# Shaping a minibinder against D,D-heptose 1,7-bisphosphate phosphatase

The starting design is a helical, 70-residue minibinder that sits against D,D-heptose 1,7-bisphosphate phosphatase from Dermacoccaceae. Every structure and outcome here is a computer prediction, and none comes from an assay.

Target sequence, possibly one domain of the enzyme: MPVTLSDAELLGEATGPIAAGTPTAAYDIVFLDRDGTLNVHRPGYVADPARLVLLPGAARAVARLNAAGCRVVLVTNQRGIATGRLTRAGLLLVHRTLVAQLAAQGAHLDALQVCPHDVGTCTCRKPAPGLFETALRRATWASPARCAMVGDQPSDILPAAELGMTTVLLGEGTASLAAAVQRLL

Starting binder: MSLIEKIVKLVKNKKLAKIIKEALEDYEKKGIEFVLEKLKKKGLSKKDYKYLLRNIYKYMIEKEKEELRQ

Predicted complex (target, then binder):
Amino acid sequence: MPVTLSDAELLGEATGPIAAGTPTAAYDIVFLDRDGTLNVHRPGYVADPARLVLLPGAARAVARLNAAGCRVVLVTNQRGIATGRLTRAGLLLVHRTLVAQLAAQGAHLDALQVCPHDVGTCTCRKPAPGLFETALRRATWASPARCAMVGDQPSDILPAAELGMTTVLLGEGTASLAAAVQRLL
Amino acid sequence: MSLIEKIVKLVKNKKLAKIIKEALEDYEKKGIEFVLEKLKKKGLSKKDYKYLLRNIYKYMIEKEKEELRQ
Repeated sequence: MPVTLSDAELLGEATGPIAAGTPTAAYDIVFLDRDGTLNVHRPGYVADPARLVLLPGAARAVARLNAAGCRVVLVTNQRGIATGRLTRAGLLLVHRTLVAQLAAQGAHLDALQVCPHDVGTCTCRKPAPGLFETALRRATWASPARCAMVGDQPSDILPAAELGMTTVLLGEGTASLAAAVQRLL
Repeated sequence: MSLIEKIVKLVKNKKLAKIIKEALEDYEKKGIEFVLEKLKKKGLSKKDYKYLLRNIYKYMIEKEKEELRQ
């Protein structure tokens, strides 16, 4: 039964608790990057819904995590907000589209964390750990040692490793989110 | 002076400075997964491990800033 995510959640501004998954799940939380992990990376940002294209197998991989009882939390840097290249309304529409595309394949996200800041102006933009730390404050039942992060950039991996999570870098050895989920589960 | 040299110069502990230099060089040549796996094998304290990762973080941030200026 998918939970409807608020606009605040879709913008990464929600502060309420993230509900626990099943006690027998392999991971408490699996964190996912967006661009280059769930959807095709676009030079110049994914600024509107038409530019949001899921990567092959991504929705099915999320559905596998859902079925395994893991919470799935998106963690994304969206510098376009700070530079004016992407509006908050645009991001909301993009994330509504993302959620709808996942749902069409039986998948869902449990929460989102978004950094809207320019480089060097915050403590949340990856590779700083703030997005993960905020999610963990919303999920006091979760242990970092029982969490995982999948992303396509070193900047996704470093903060998760610092926090003690299992990490999977997409690239030469693990080419897709589907392959990463296969390794995790 | 290279970015690696600038970062390493600020590290007062000489043993850690050598490890940080090697880690940053390995990062440039072999990527983050190689570096993290190698650092885990060194048996570092949690404090020293976090300090090393913070220096990799500094490198990443400064590299991103350089790219944006160009």

The binder's fourth helix supplies most of the interface. Its Leu53, Ile56, Tyr57, Met60 and Ile61 cover the target's helical Pro154, Leu158 and Glu162 and loop residues Pro127 and Ala128. Farther along, binder Glu64, Lys65 and Leu68 gather around target Val119. From the second and third helices, Tyr27, Ile32, Glu33 and Leu36 meet a patch spanning target Pro154, Ile157, Ala161 and Leu169.

Each round is compared with the reference, the best design so far.

## 1. p.Glu33Trp

Is p.Glu33Trp predicted to weaken or strengthen the binder's grip? It weakens it greatly.

In the reference, Glu33 on the third helix rests against the target's strand residue Leu169 and hydrogen-bonds to its backbone. With tryptophan, the binder finds no reliable placement. A bulky ring is probably a poor substitute for a flexible polar side chain beside a strand.

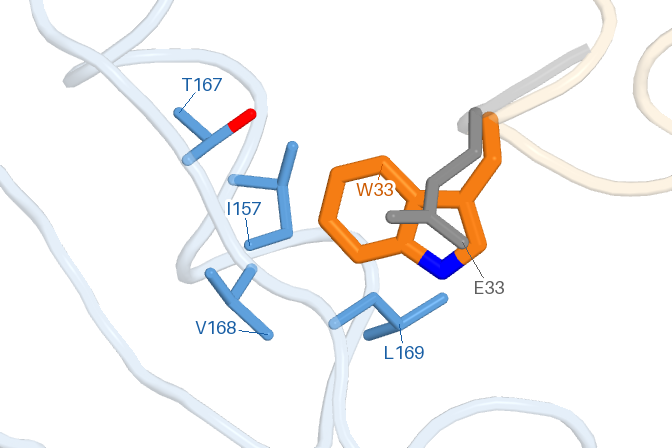
p.Glu33Trp laid onto the reference pose, with the old side chain gray, the new one orange and target Ile157, Thr167, Val168 and Leu169 blue. Throughout, dashed lines are the polar contacts of just the one model drawn; the discussion ignores those that don't recur across predictions.

## 2. p.Lys50Trp/p.Tyr57Trp

Does p.Lys50Trp/p.Tyr57Trp count as enhancing, reducing or neutral for predicted affinity? Strongly reducing.

Both changes sit on the fourth helix. Lys50 only grazes target Glu162, whereas Trp50 leans on it and forms a hydrogen bond. Trp57 keeps the tyrosine's contacts with target Pro127 and Ala128 and adds Pro129, while binder Met60 picks up target Ser155. These gains don't explain the loss, and neither change can be blamed alone.

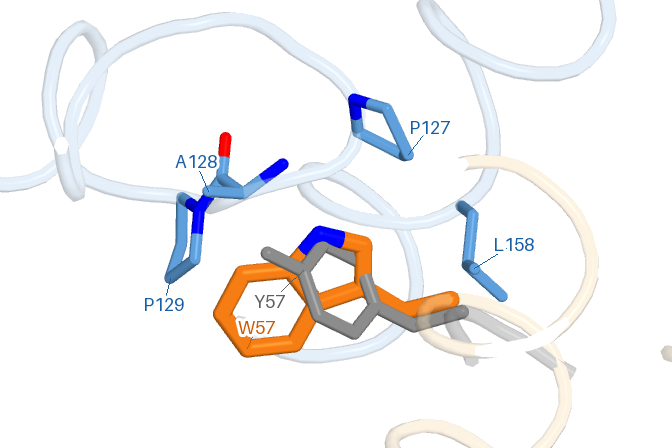
p.Tyr57Trp with target Pro127, Ala128, Pro129 and Leu158.

## 3. p.Leu53Met/p.Met60Leu

Would I regret ordering p.Leu53Met/p.Met60Leu? Probably, as predicted binding gets much worse.

Binder Leu53 lies against target Leu158 and Glu162, and Met60 spans target Pro127, Pro154 and Leu158. Swapping them leaves the binder's position uncertain. Composition is unchanged, so shape likely matters: leucine branches, while methionine is longer and more pliable.

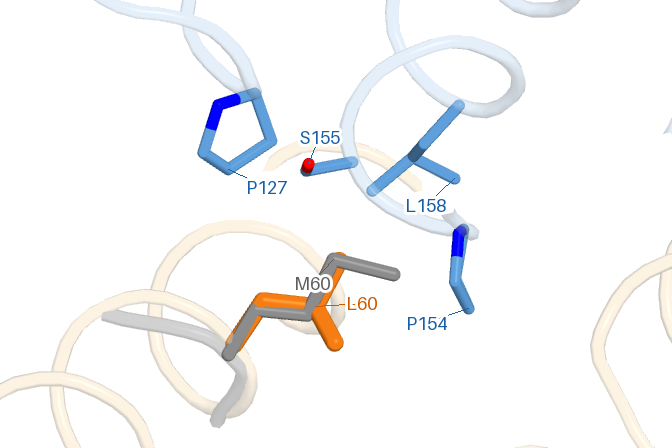
p.Met60Leu with target Pro127, Pro154, Ser155 and Leu158.

## 4. p.Tyr49Leu/p.Ile56Trp

Suppose we introduce p.Tyr49Leu/p.Ile56Trp: is binding predicted to drop? Yes, steeply.

On the fourth helix, Tyr49 only brushes target Ala161, while Ile56 presses on target Leu158. The variant has no dependable docking arrangement. Tryptophan may crowd the middle of the interface, though the paired change prevents a firm verdict.

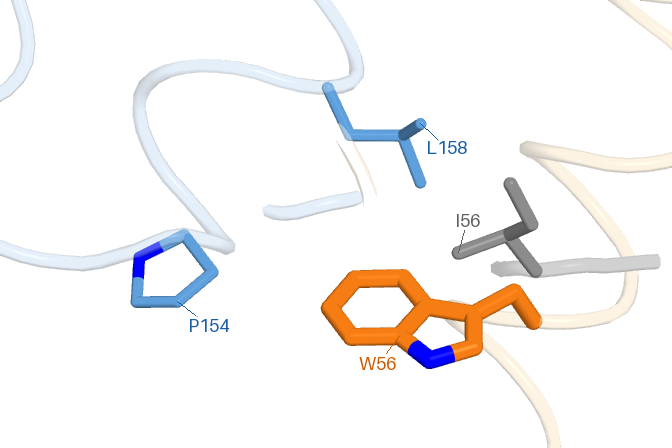
p.Ile56Trp laid onto the reference pose, with target Pro154 and Leu158.

## 5. p.Glu33Phe

Does p.Glu33Phe tighten or loosen the modelled grip? It loosens it severely.

Phenylalanine cannot make the binder glutamate's side-chain hydrogen bond to the backbone of target Leu169, and again no convincing complex emerges. Together with round 1, this suggests the site prefers a slim hydrogen-bond acceptor to an aromatic ring.

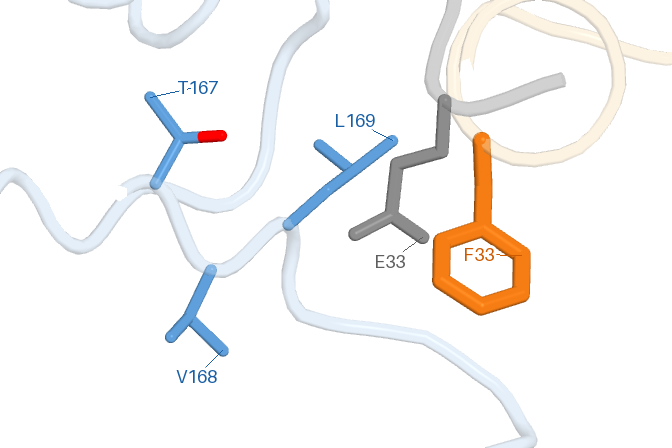
p.Glu33Phe with target Thr167, Val168 and Leu169.

## 6. p.Lys50Ile

How should we classify the computed effect of p.Lys50Ile? As heavily affinity-reducing.

Like the lysine, binder Ile50 hardly reaches target Glu162, and binder Arg54 even gains a salt bridge to it. The contacts don't account for the result. Both variants lacking Lys50 fare badly, so its positive charge near that glutamate may be useful.

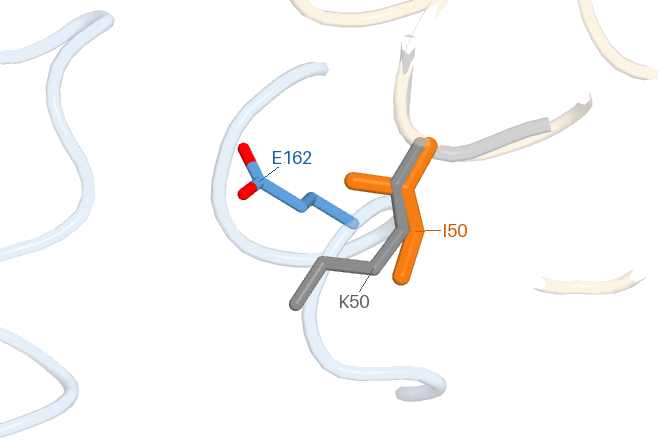
p.Lys50Ile with target Glu162.

## 7. p.Ile56Val/p.Glu64Ile

Is p.Ile56Val/p.Glu64Ile an order I'd regret? Probably, since binding is expected to be far poorer.

Valine shortens the binder side chain that meets target Leu158. Isoleucine removes the charge of binder Glu64, which touches target Val119 and forms a salt bridge with target Arg125. Either loss could explain why the binder no longer settles in a credible position.

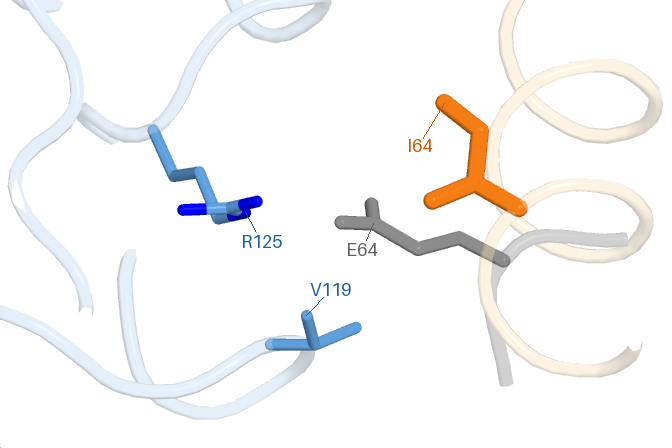
p.Glu64Ile laid onto the reference pose, with target Val119 and Arg125.

## 8. p.Lys65Ile

With p.Lys65Ile in place, is binding predicted to fall? No, it is predicted to rise.

Position 65, late in the fourth helix, touches the target's loop residue Val119 both before and after. A compact hydrophobic side chain plausibly suits that valine better than a long, charged one. Ile65 joins the reference.

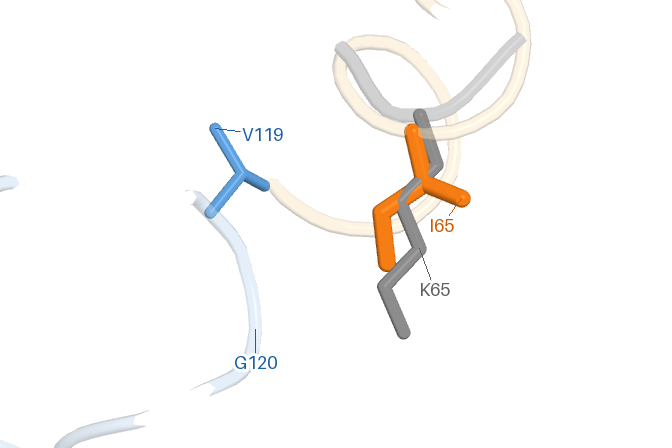
p.Lys65Ile with target Val119 and Gly120.

## 9. p.Ile32Met

What does p.Ile32Met do to the predicted grip? It weakens it.

On the third helix, Met32 retains the isoleucine's contacts with target Pro154 and Ile157 and extends to Leu158. Binder Met60 also gains target Ser155. The extra reach doesn't pay, perhaps because the stiffer isoleucine already fits. The reference keeps Ile32.

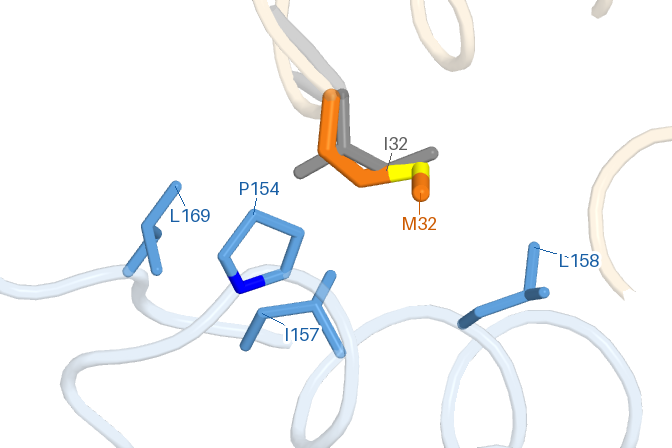
p.Ile32Met with target Pro154, Ile157, Leu158 and Leu169.

## 10. p.Ile61Leu

Is p.Ile61Leu affinity-enhancing, reducing or neutral in the prediction? Enhancing.

Binder Ile61 rests on target Pro127, whereas Leu61 merely skims target Val119 and Gly120. The contacts offer no clear reason for the gain. Leucine generally suits a helix better than isoleucine, which may help the fourth helix itself. Leu61 is carried forward.

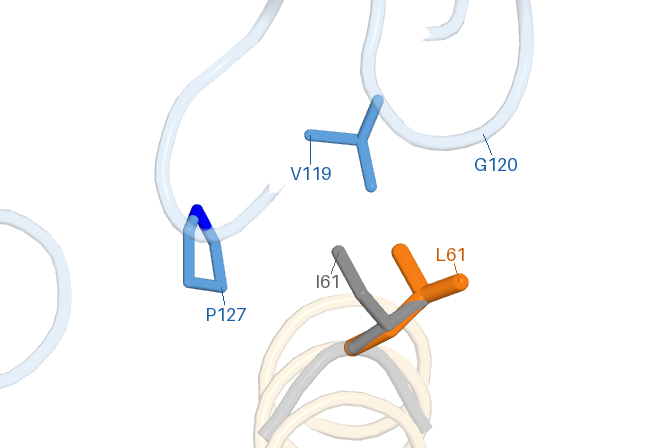
p.Ile61Leu with target Val119, Gly120 and Pro127.

## 11. p.Leu36Ile/p.Tyr57Arg

Would ordering p.Leu36Ile/p.Tyr57Arg be cause for regret? No, predicted binding improves.

Ile36, on the third helix, touches target Ala161 as the leucine does. Arg57 preserves the tyrosine's contacts with target Pro127 and Ala128, adds Leu158 and forms a salt bridge with Glu162. Binder Leu53 now reaches target Ala161 too.

Arginine's hydrocarbon stem and charged tip look well matched to a nonpolar patch with an acidic rim, but credit belongs to the pair. Both changes enter the reference.

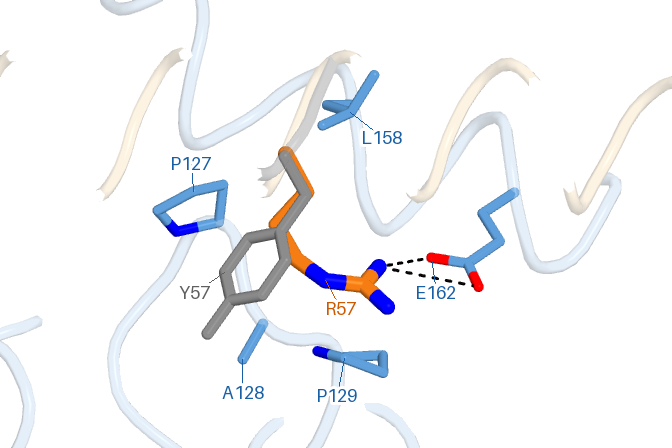
p.Tyr57Arg with target Pro127, Ala128, Pro129, Leu158 and Glu162.

## 12. p.Tyr27Ile

Assume p.Tyr27Ile is introduced: should we expect binding to drop? Yes, it is predicted to drop.

Tyr27 reaches from the second helix to target Pro154, and aromatic rings often sit well against proline. Isoleucine, likely too short, makes no lasting contact with the target. Binder Arg57 gains target Pro129, but that does not compensate.

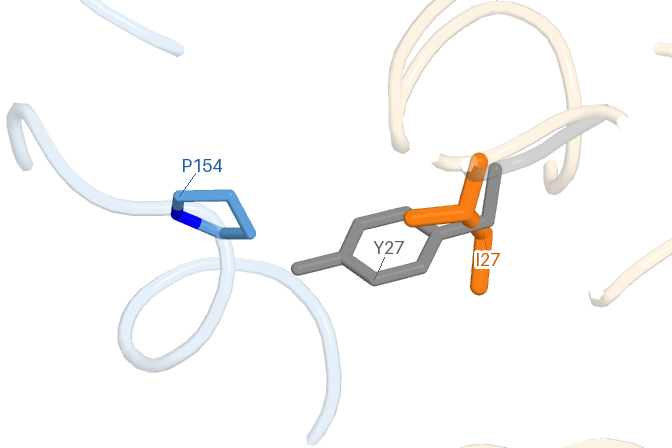
p.Tyr27Ile with target Pro154.

## 13. p.Arg57Val

Is the modelled hold firmer or weaker with p.Arg57Val? Far weaker.

Valine has neither the charge to pair with target Glu162 nor the length to span target Pro127, Ala128 and Leu158, and the binder's placement becomes unreliable. This supports an important role for Arg57, without separating charge from reach.

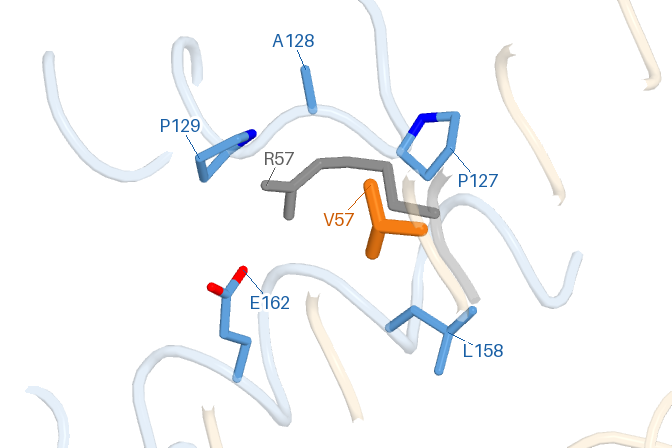
p.Arg57Val with target Pro127, Ala128, Pro129, Leu158 and Glu162.

## 14. p.Tyr49Trp

Which category fits p.Tyr49Trp, going by predicted affinity? Roughly neutral.

Where binder Tyr49 grazes target Ala161, tryptophan settles against it and hydrogen-bonds to its backbone. This edge position apparently has room for a larger ring, but the new bond may only replace one with water. Tyr49 stays.

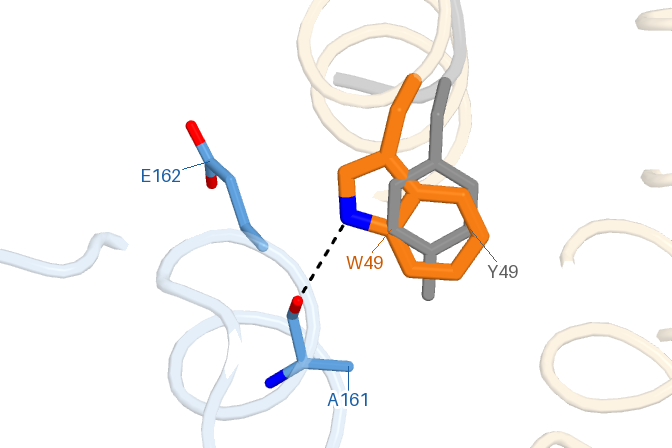
p.Tyr49Trp with target Ala161 and Glu162.

## 15. p.Ile36Met

Might I regret an order for p.Ile36Met? Probably, because computed binding gets far worse.

Met36 keeps target Ala161 and adds Ile157, but binder Ile32 loses its own contact with Ile157. Binder Glu33 loses its hydrogen bond to target Leu169, and binder Arg57 trades target Ala128 for Pro129. The longer side chain seems to nudge its neighbors out of place.

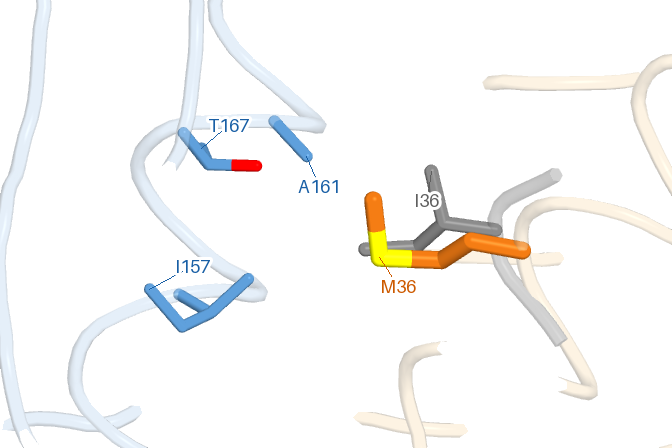
p.Ile36Met with target Ile157, Ala161 and Thr167.

## 16. p.Leu61Glu

If we make p.Leu61Glu, is binding predicted to drop? No, it stays about level.

Binder Glu61 lies against target Pro127, in place of the leucine's faint contacts with target Val119 and Gly120. Glutamate and leucine both favor helices, so helix preference may matter more here than hydrophobicity. The reference keeps Leu61.

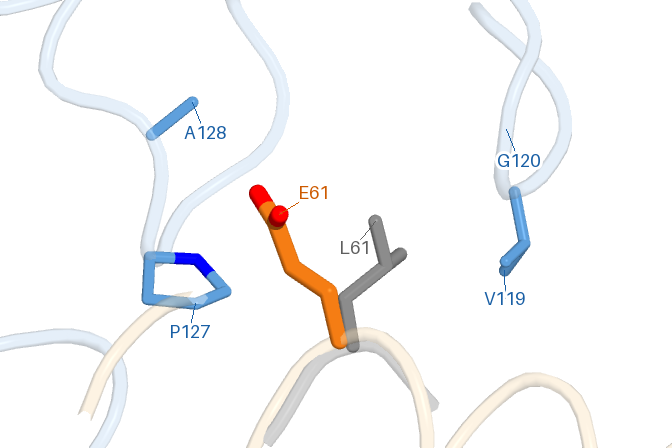
p.Leu61Glu with target Val119, Gly120, Pro127 and Ala128.

## What this target wants

The best design is the one from round 11, carrying p.Leu36Ile/p.Tyr57Arg/p.Ile61Leu/p.Lys65Ile. It is predicted to bind far better than the start, with a confidently modelled interface.

Final binder: MSLIEKIVKLVKNKKLAKIIKEALEDYEKKGIEFVIEKLKKKGLSKKDYKYLLRNIRKYMLEKEIEELRQ

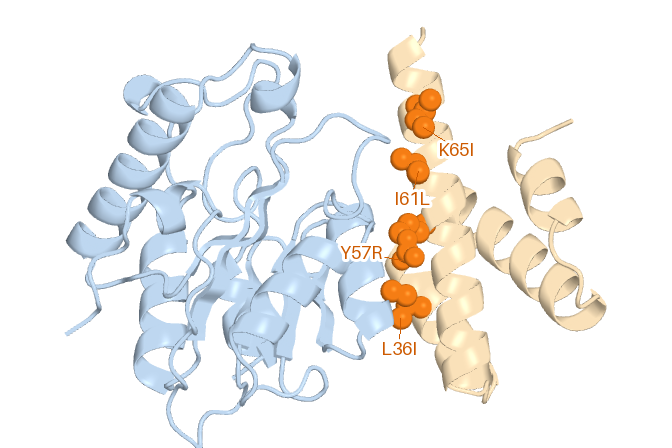
The final complex, with the target pale blue, the binder pale orange and side chains that differ from the start as orange spheres.

The predictions favor a closely fitted hydrophobic center over target Pro127, Pro154, Ile157, Leu158 and Ala161. The binder supplies it with aromatic Tyr27, branched Ile32, Ile36, Leu53 and Ile56, and flexible Met60, although positions 53, 56 and 60 are tested only in paired changes. Near target Val119, hydrophobic Ile65 is preferred to lysine, alongside the untested Leu68, which also touches target Arg79.

Around that center, the predictions favor polar partners: binder Arg57 for target Glu162, Glu33 for the backbone of target Leu169 and, less certainly, Glu64 for target Arg125. Binder Lys50 is worth keeping despite its faint contact. Position 49 tolerates tyrosine or tryptophan, and position 61 leucine or glutamate.

They argue against aromatic rings at binder position 33, methionine at 32 or 36, and short side chains at 27 or 57. Extra contacts alone are a poor guide, since several variants gain them and are still predicted to bind worse.